# Designing a minibinder for an actinomycete acetyltransferase

How can a small helical protein cover a surface where nonpolar side chains lie among charges of both signs? Burying the nonpolar groups is favorable, but a charge stripped of water needs a partner. This is the problem posed by our target, [ribosomal protein bS18]-alanine N-acetyltransferase from Actinomycetes, whose site consists mostly of strands and loops.

Target: MTTGTVTIGPLQHADVPKCHEIELALFPGEDPWSENAFHSELDNGNYYIGAYAADELVGYAGLAASPHEASVHTIAVVKHWQGRGVGKLLLRTLLARADEIGVPVYLEVRTDNEPAIAMYLAHGFEHLGLRRRYYQPSGADAYTMGRPAQSV

Starting minibinder, 67 residues: SEEEAREEFERAAREFLRRGDEASFRELKRVRERVFPKLSARAQFLIMYPFRELRDRYLGPSQRRAR

Predicted starting complex, target first:
């Protein structure tokens, strides 16, 4: 059961220190993104959104889109907010942008991240392949998943 | 036809895998642009996966952190 109201809004450069903090908490030893990586994504004009509870950033997601395809670059939710629908809300917001453009969406996900894989399958993603040792330094594998274009 | 468009892309992809040089990558991109509008949405979706892998091989992966 969700215990608070979460709103989606555009991710701002001012949010980046908190994004980095969340990266460090969620992905220790998995080469968490630097603040500069987040700033670069925003400066490139990629579609980045935040999930906010009482003005506190509790998750973020980013989509890079081109005329032929879109890629989910990141989607993350702080641990104590996981399993409460925030990830689904973030994902659906990115997919709505991809649907406006009319492009397929691709992503990589850890093979052992069963909740995320289930969420992606429920939203029209299919398995496409496996990338061995995609995540470093852990050496974890990733599935590549994709969702066909859903033009309206 | 859509079959002919797919075959054209596959030939360019094989040539890129064989050569691995800038000219063959530019040709792969050019062929993708030419054939893409002739393909169904399903076919576009399916050929983008191998294209993305070939692009990563040539350019290196972009900043991506699937979660």
């Amino acid at each position: 059961m969700t215990t608070g109201t979460v709103t989606i809004g555009p991710l701002q450069h001012a949010d980046v220190p908190k994004c980095h903090e969340i990266e460090l908490a969620l992905f220790p030893g998995e080469d968490p993104w630097s603040e500069n990586a987040f700033h670069s994504e925003l400066d490139n004009g990629n579609y980045y959104i935040g999930a906010y509870a009482a003005d506190e950033l509790v998750g973020y997601a980013g989509l890079a889109a081109s005329p032929h395809e879109a890629s989910v670059h990141t989607i993350a939710v702080v641990k104590h907010w996981q399993g409460r629908g925030v990830g689904k809300l973030l994902l659906r917001t990115l997919l709505a942008r991809a649907d406006e453009i009319g492009v397929p969406v691709y992503l990589e996900v850890r093979t052992d991240n069963e909740p995320a894989i289930a969420m992606y399958l429920a939203h029209g993603f299919e398995h496409l392949g496996l990338r061995r040792r995609y995540y470093q330094p852990s050496g974890a594998d990733a599935y590549t998943m994709g969702r066909p274009a859903q033009s309206v | 036809s859509e079959e002919e468009a797919r075959e054209e892309f596959e030939r360019a992809a094989r040539e890129f895998l064989r050569r691995g040089d800038e000219a063959s990558f530019r040709e792969l991109k050019r062929v993708r642009e030419r054939v893409f509008p002739k393909l169904s949405a399903r076919a576009q979706f399916l050929i983008m996966y191998p294209f993305r892998e070939l692009r990563d091989r040539y350019l290196g992966p972009s900043q991506r952190r699937a979660r």

Every structure here is predicted, and every binding outcome is computed from those structures rather than measured.

At the start, the binder's helix 3 lies across the target's strands, helix 2 meets the loop bearing target His68, and a C-terminal tail reaches toward target Glu23 and His73. Each design is built on and compared with the template, meaning the best design so far.

## Design 1: F45E, Y49A

With F45E and Y49A, predicted binding goes down sharply. In helix 3 of the template, Phe45 nestles among target Pro104, Tyr106, Glu126, Leu128 and residues 146 to 148, while binder Tyr49 covers target Leu128 and Thr144. The variant has no reliable placement. Plausibly, glutamate brings a repelling charge near target Glu126 while alanine gives up packing.

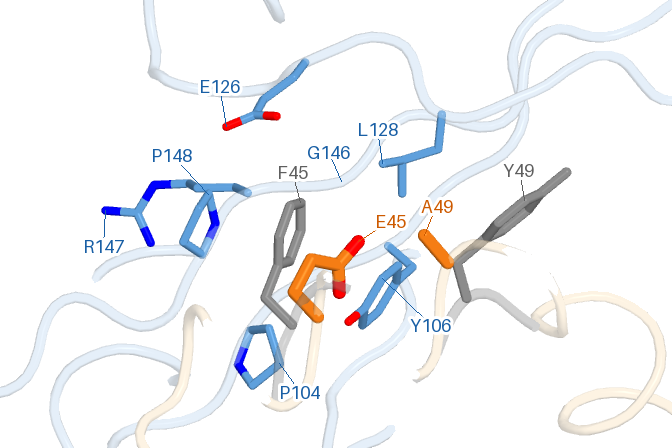
F45E and Y49A laid onto the template's pose, with old side chains gray, new ones orange, and target residues, including Tyr106, Glu126 and Leu128, blue. These views use one predicted model apiece and draw its polar contacts as dashes; the text counts only contacts that most of the models share.

## Design 2: R32Q, R52L, R65H

Against the template, the combination of R32Q, R52L and R65H is predicted to be worse. Binder Arg52, in helix 3, forms salt bridges with target Glu69 and Glu108 and a hydrogen bond with target Ser71. Leucine keeps only the packing against target Tyr106, and binder Asp56 now sits near the like charge of target Glu108.

In helix 2, Gln32 largely lets go of target His68. In the tail, His65 gains contacts with target Glu23, Phe27 and Trp33, apparently too little to compensate.

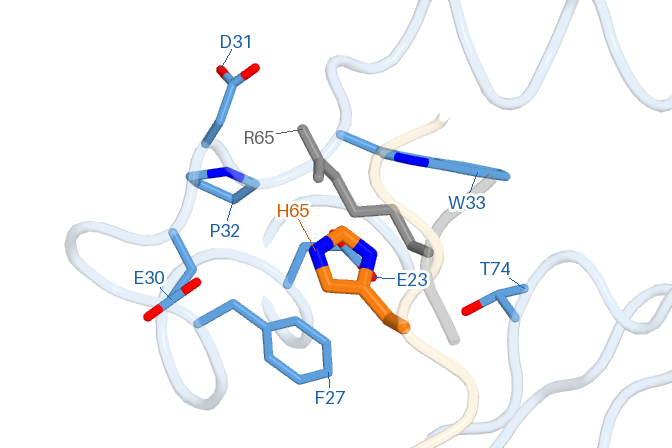
R65H near target Glu23, Phe27 and Trp33.

## Design 3: F45L, Q63P, R64P

The F45L, Q63P, R64P variant is a keeper, predicted to bind better. Binder Leu45 retains all of phenylalanine's partners, so this patch does not appear to require an aromatic ring. In the tail, Pro63 only grazes the target, while Pro64 trades arginine's contact with target His73 for packing against target Tyr134 and Tyr135 and a backbone hydrogen bond to target Trp33.

Elsewhere, binder Ala41 now meets target Ala149. Prolines may lower the cost of ordering a loop, but no substitution can be credited alone. All three enter the template.

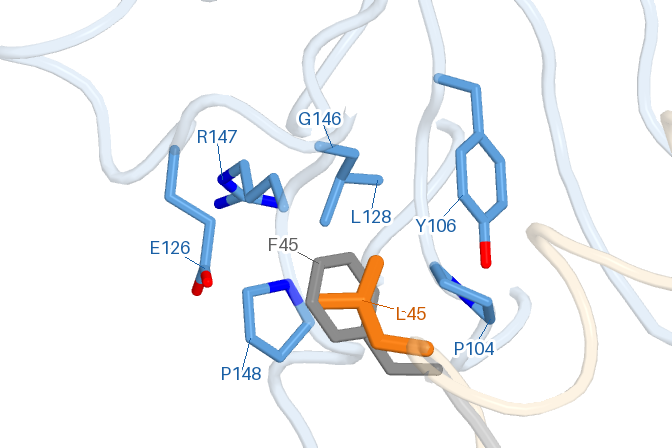
F45L among target Pro104, Tyr106, Leu128 and Pro148.

## Design 4: E15A, F16M

What E15A and F16M do to predicted binding is raise it. Both lie in helix 1, which makes no lasting target contact at these positions before or after. A few contacts elsewhere even disappear, including two between the tail and target Tyr135, so the contacts do not explain the gain. Both substitutions are carried forward.

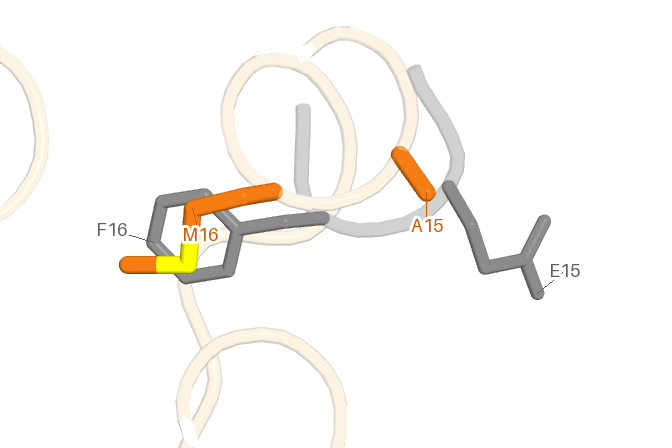
E15A and F16M, with no target residue near enough to draw.

## Design 5: L45K, E53D, R67E

Relative to the template, L45K, E53D and R67E give a far worse prediction. No dependable complex emerges, so we reason from the old contacts. Binder Lys45 would put charge into a largely nonpolar patch, and the shorter Asp53 may miss target Arg131. At the tail's tip, Glu67 reverses the charge that pairs with target Glu23.

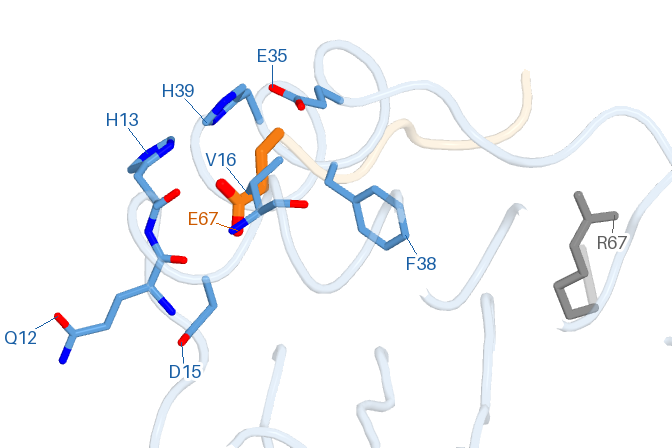
R67E laid onto the template's pose, with target His13, Glu35, Phe38 and His39.

## Design 6: Y49W, E53Q, R67Y

The Y49W, E53Q, R67Y variant is dropped, as its modelled binding is much poorer. Binder Trp49 preserves tyrosine's packing and adds a hydrogen bond to the backbone of target Leu128. However, neutral Gln53 loses the salt bridge to target Arg131, and Tyr67 in the tail loses the one to target Glu23. The lost charge pairs probably outweigh the new bond.

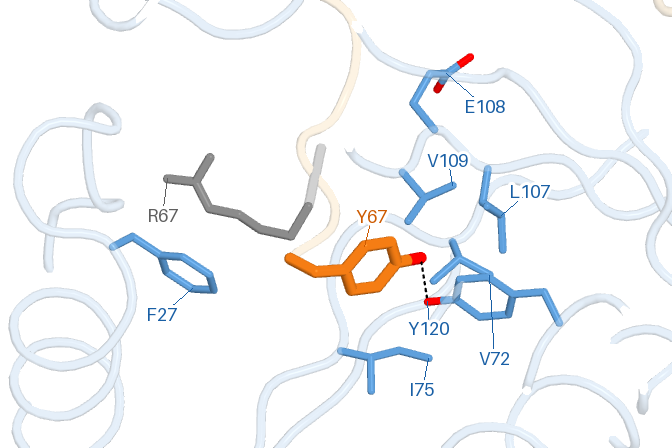
R67Y near target Phe27, Ile75, Glu108 and Tyr120.

## Design 7: M48K, E53S, R65G

With M48K, E53S and R65G, expected binding falls steeply, and the binder's position becomes uncertain. Met48 in helix 3 rests against target His68, Glu69 and Tyr106, where lysine may be costly to bury despite the nearby acid. Binder Ser53 cannot form a salt bridge with target Arg131, and glycine likely loosens the tail.

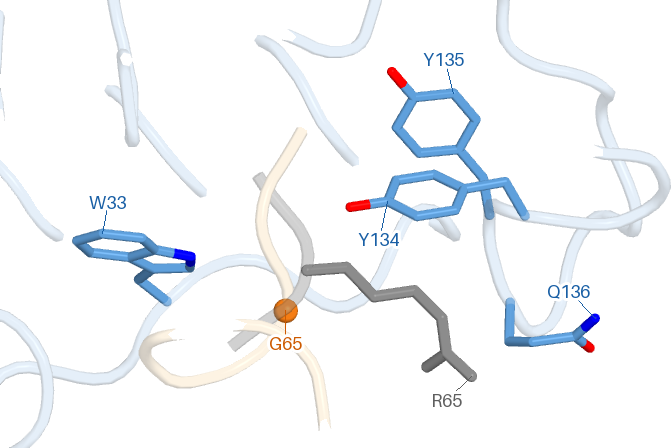
R65G beside target Trp33, Tyr134 and Tyr135.

## Design 8: A41Y, R67W

Compared with the template, the pair A41Y and R67W is computed to be far worse, with no trustworthy bound arrangement. Ala41 in helix 3 sits against target Ala149, where tyrosine may not fit. Tryptophan at binder position 67 offers more surface but cannot replace arginine's charge opposite target Glu23.

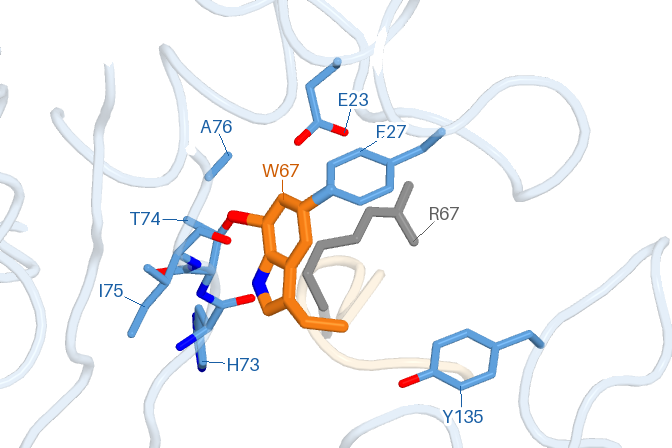
R67W with target Glu23, Phe27, Thr74 and Ile75.

## Design 9: R65L, R67N

The R65L, R67N variant is set aside, predicted to bind far worse. Binder Arg65 only brushes target Trp33, Tyr134 and Tyr135, whereas binder Arg67 pairs with target Glu23. Although only the tail changes, the whole binder loses its well-defined placement. This suggests that the tail matters, perhaps through its positive charge.

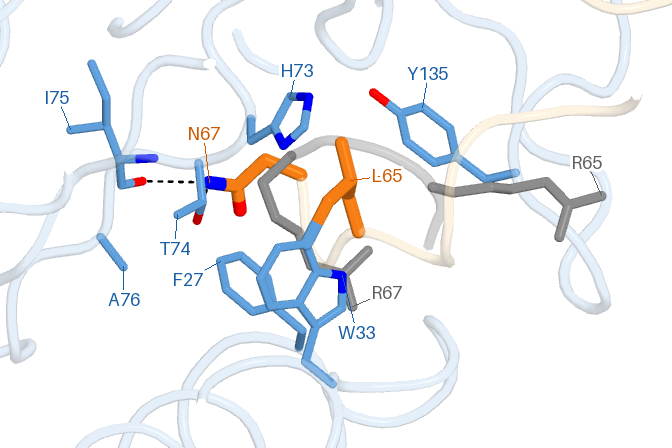
R65L and R67N near target Phe27, Trp33, His73 and Tyr135.

## Design 10: R55Q, R65A

The effect of R55Q and R65A is a large drop in predicted binding. Arg55 in helix 3 forms a salt bridge with target Glu69, which glutamine hardly reaches. Binder position 65 touches the target only lightly before and after. The lost bridge is the more visible explanation, though the tail also loses a charge.

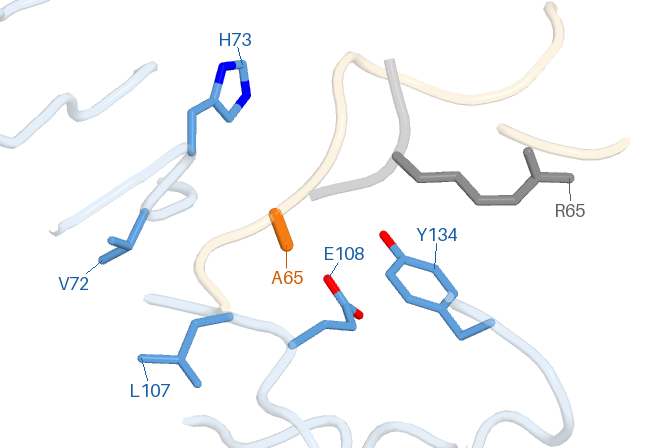
R65A, with the template laid onto the new pose, near target His73, Glu108 and Tyr134.

## Design 11: F36Q, R52N, E53D

Set against the template, F36Q, R52N and E53D are predicted to do far worse. Binder Asn52 hydrogen-bonds to target Glu69 but forfeits arginine's salt bridges. Binder Asp53 keeps its charge yet, being a methylene shorter, scarcely meets target Arg131, suggesting that reach matters too. Gln36 in helix 2 gains a hydrogen bond to the backbone of target His68 without rescuing the design.

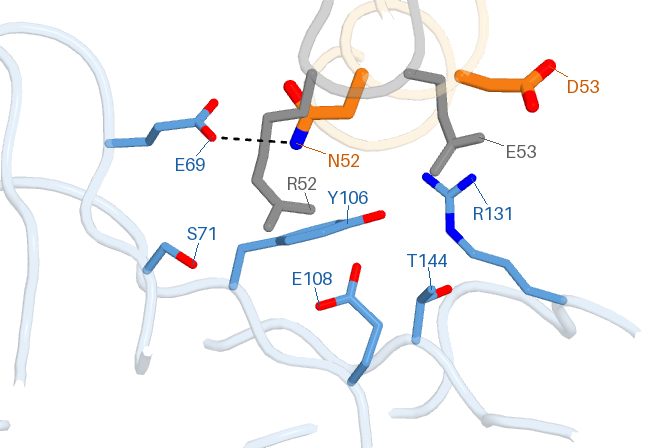
R52N and E53D facing target Glu69, Tyr106, Glu108 and Arg131.

## Design 12: F36E, R55L, A66L

The F36E, R55L, A66L variant is discarded: computed binding is much weaker, and no convincing complex forms. Binder Glu36 removes a ring from against target His68, and binder Leu55 cannot pair with target Glu69. Both make the binder more negative near that acid, which may hurt. Leu66 adds bulk where the tail makes only glancing contact.

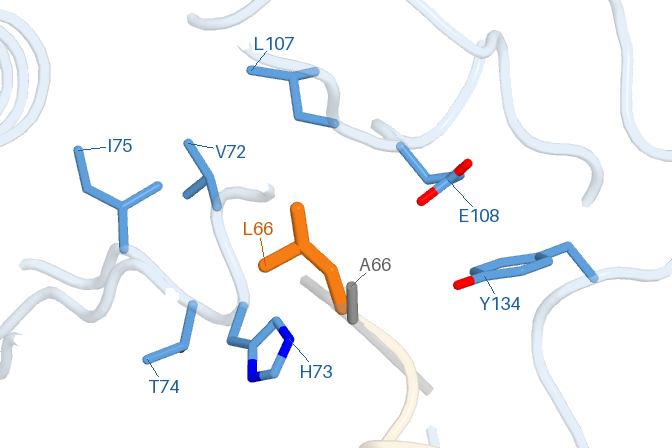
A66L near target His73, Ile75 and Tyr134.

## Design 13: L45P, P63I

With L45P and P63I, modelled binding goes far down and the placement becomes unreliable. Proline lacks the amide hydrogen that helical bonding uses, so it may distort helix 3 while surrendering leucine's broad packing. Binder Pro63 merely skims target His73, though replacing it could make the tail more flexible.

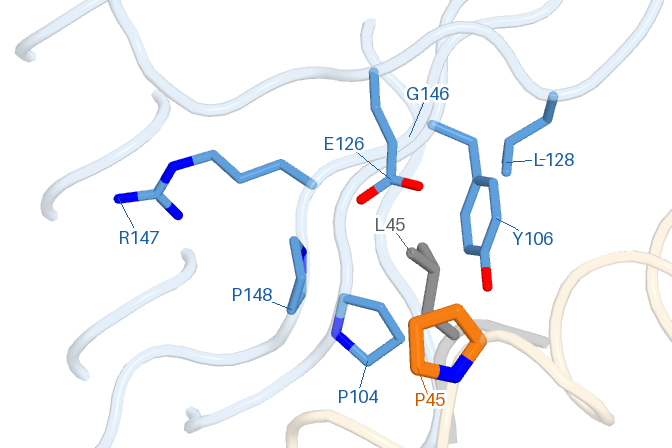
L45P laid onto the template's pose, among target Pro104, Tyr106 and Leu128.

## Design 14: R26E, F36Y, P64R

Next to the template, R26E, F36Y and P64R give better predicted binding. Binder Tyr36 keeps a ring against target His68 and adds a hydrogen bond to that residue's backbone, a plausible but unisolated source of the gain. Position 26 in helix 2 has no stable target contact, and binder Arg64, restored to its starting identity, only grazes target Trp33, Tyr134 and Tyr135.

All three are carried forward. In this template, binder Arg65 pairs with target Glu23, while the backbone of binder Arg67 bonds to target Asn113.

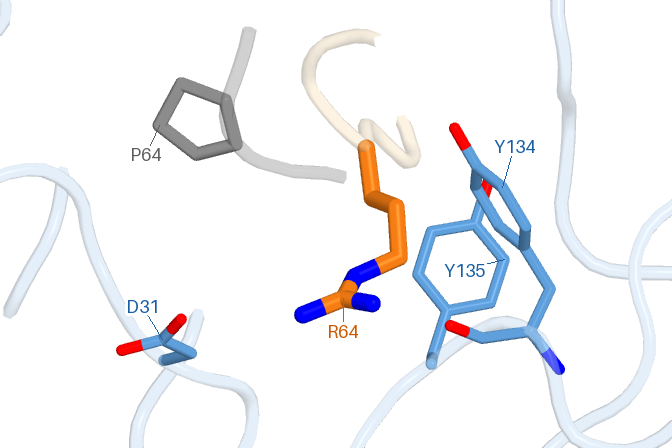
P64R, with the earlier binder laid onto the new pose, near target Asp31, Tyr134 and Tyr135.

## Design 15: Y36F, R64F, R67S

The Y36F, R64F, R67S variant is one to drop, expected to bind far worse. The binder shifts, and its tail gains contacts: Phe64 lies against target Val72, Val109, Tyr120 and their neighbors, and binder Ser67 pairs backbones with target Ile75. Meanwhile, binder positions 33 and 36 lose their hydrogen bonds to target His68, and binder Met48 leaves target His68 and Glu69. The tail's gains seem to come at the helices' expense.

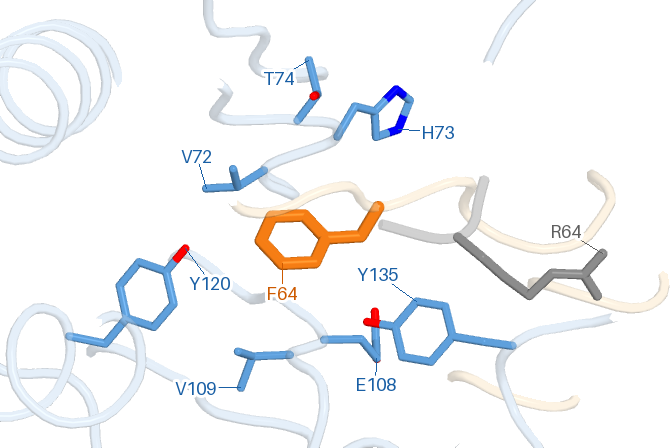
R64F among target Val72, His73, Val109 and Tyr120.

## Design 16: Y36Q, Y49H, D56L

Under Y36Q, Y49H and D56L, predicted binding declines greatly. Binder Gln36 still hydrogen-bonds to target His68, and binder His49 still covers target Leu128 and Thr144. The clearest loss is the salt bridge from Asp56 in helix 3 to target Arg131, which leucine cannot make. Binder Glu33 and Met48 also lose contacts with target His68.

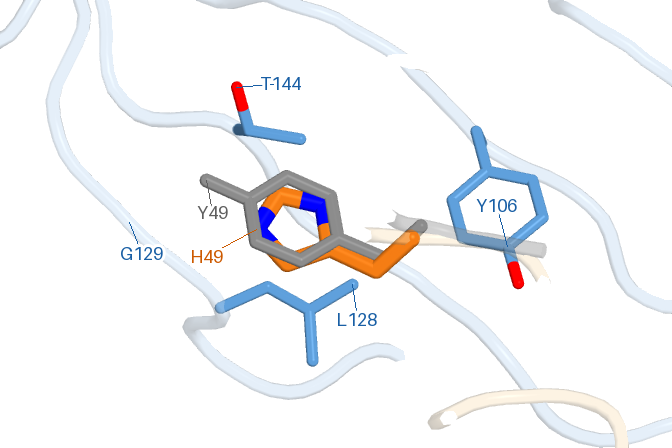
Y49H beside target Tyr106, Leu128 and Thr144.

## Design 17: Y36T, D56Q, R65S

Against the template, Y36T, D56Q and R65S are modelled as far worse. The short binder Thr36 no longer holds target His68, and binder Gln56 reduces the salt bridge with target Arg131 to a hydrogen bond. Ser65 in the tail gives up target Glu23 for backbone pairing with target His73. Binder Arg52 also loses target Glu108, so the damage is probably shared.

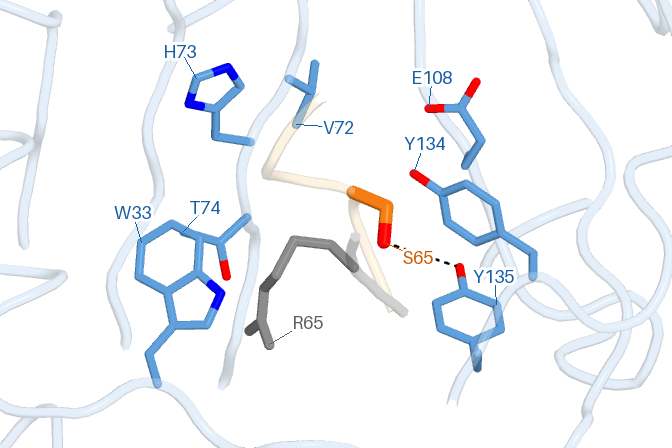
R65S near target Trp33, His73, Glu108 and Tyr134.

## Design 18: R42S, R52F, P63W

The R42S, R52F, P63W variant is rejected, with much worse predicted binding and no settled position on the target. Ser42 removes helix 3's charged partner for target Glu126. Binder Phe52 might still lean on target Tyr106 but offers no charge to target Glu69 or Glu108. Trp63 puts bulk at a lightly engaged tail position.

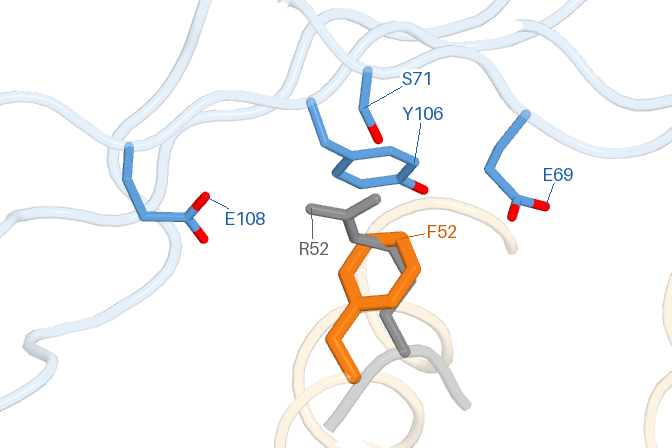
R52F facing target Glu69, Ser71, Tyr106 and Glu108.

## The resulting binder

Design 14 is the best overall and is predicted to bind far better than the start. It carries E15A, F16M, R26E, F36Y, F45L and Q63P.

Final sequence: SEEEAREEFERAARAMLRRGDEASFEELKRVRERVYPKLSARAQLLIMYPFRELRDRYLGPSPRRAR

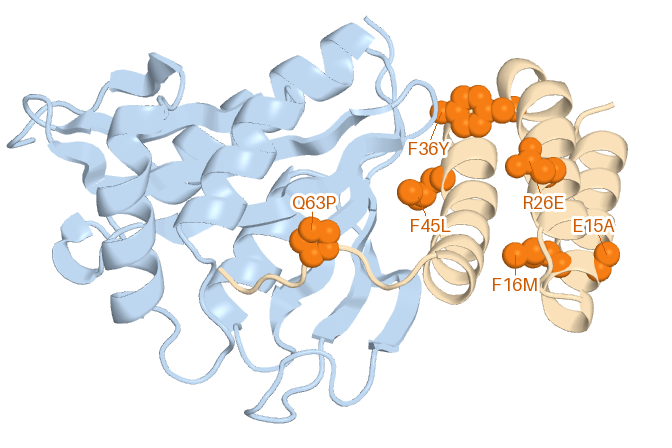
The final complex, with the target pale blue, the binder pale orange and side chains that differ from the start as orange spheres.

## What this target wants from a binder

Because substitutions always come in groups here, each positional preference is an inference. The predictions favor a helix 3 with a hydrophobic center: leucine or phenylalanine at 45, methionine at 48 and tyrosine at 49, covering the area around target Tyr106 and Leu128. Around that center they favor complementary charges with enough reach. Binder Arg42 meets target Glu126, binder Arg52 meets target Glu69 and Glu108, binder Arg55 shares target Glu69, and binder Glu53 and Asp56 both engage target Arg131.

On helix 2, the favored residue at 36 is tyrosine, which offers target His68 both a ring and a hydrogen bond, supported by binder Arg32 and Glu33. The tail's contacts vary, but the favored designs keep arginine at 65 and 67, with one of them meeting target Glu23.

The predictions argue against charge or proline at binder position 45, against shortening or neutralizing the salt-bridging side chains, and against extra tail packing that costs the helices their contacts.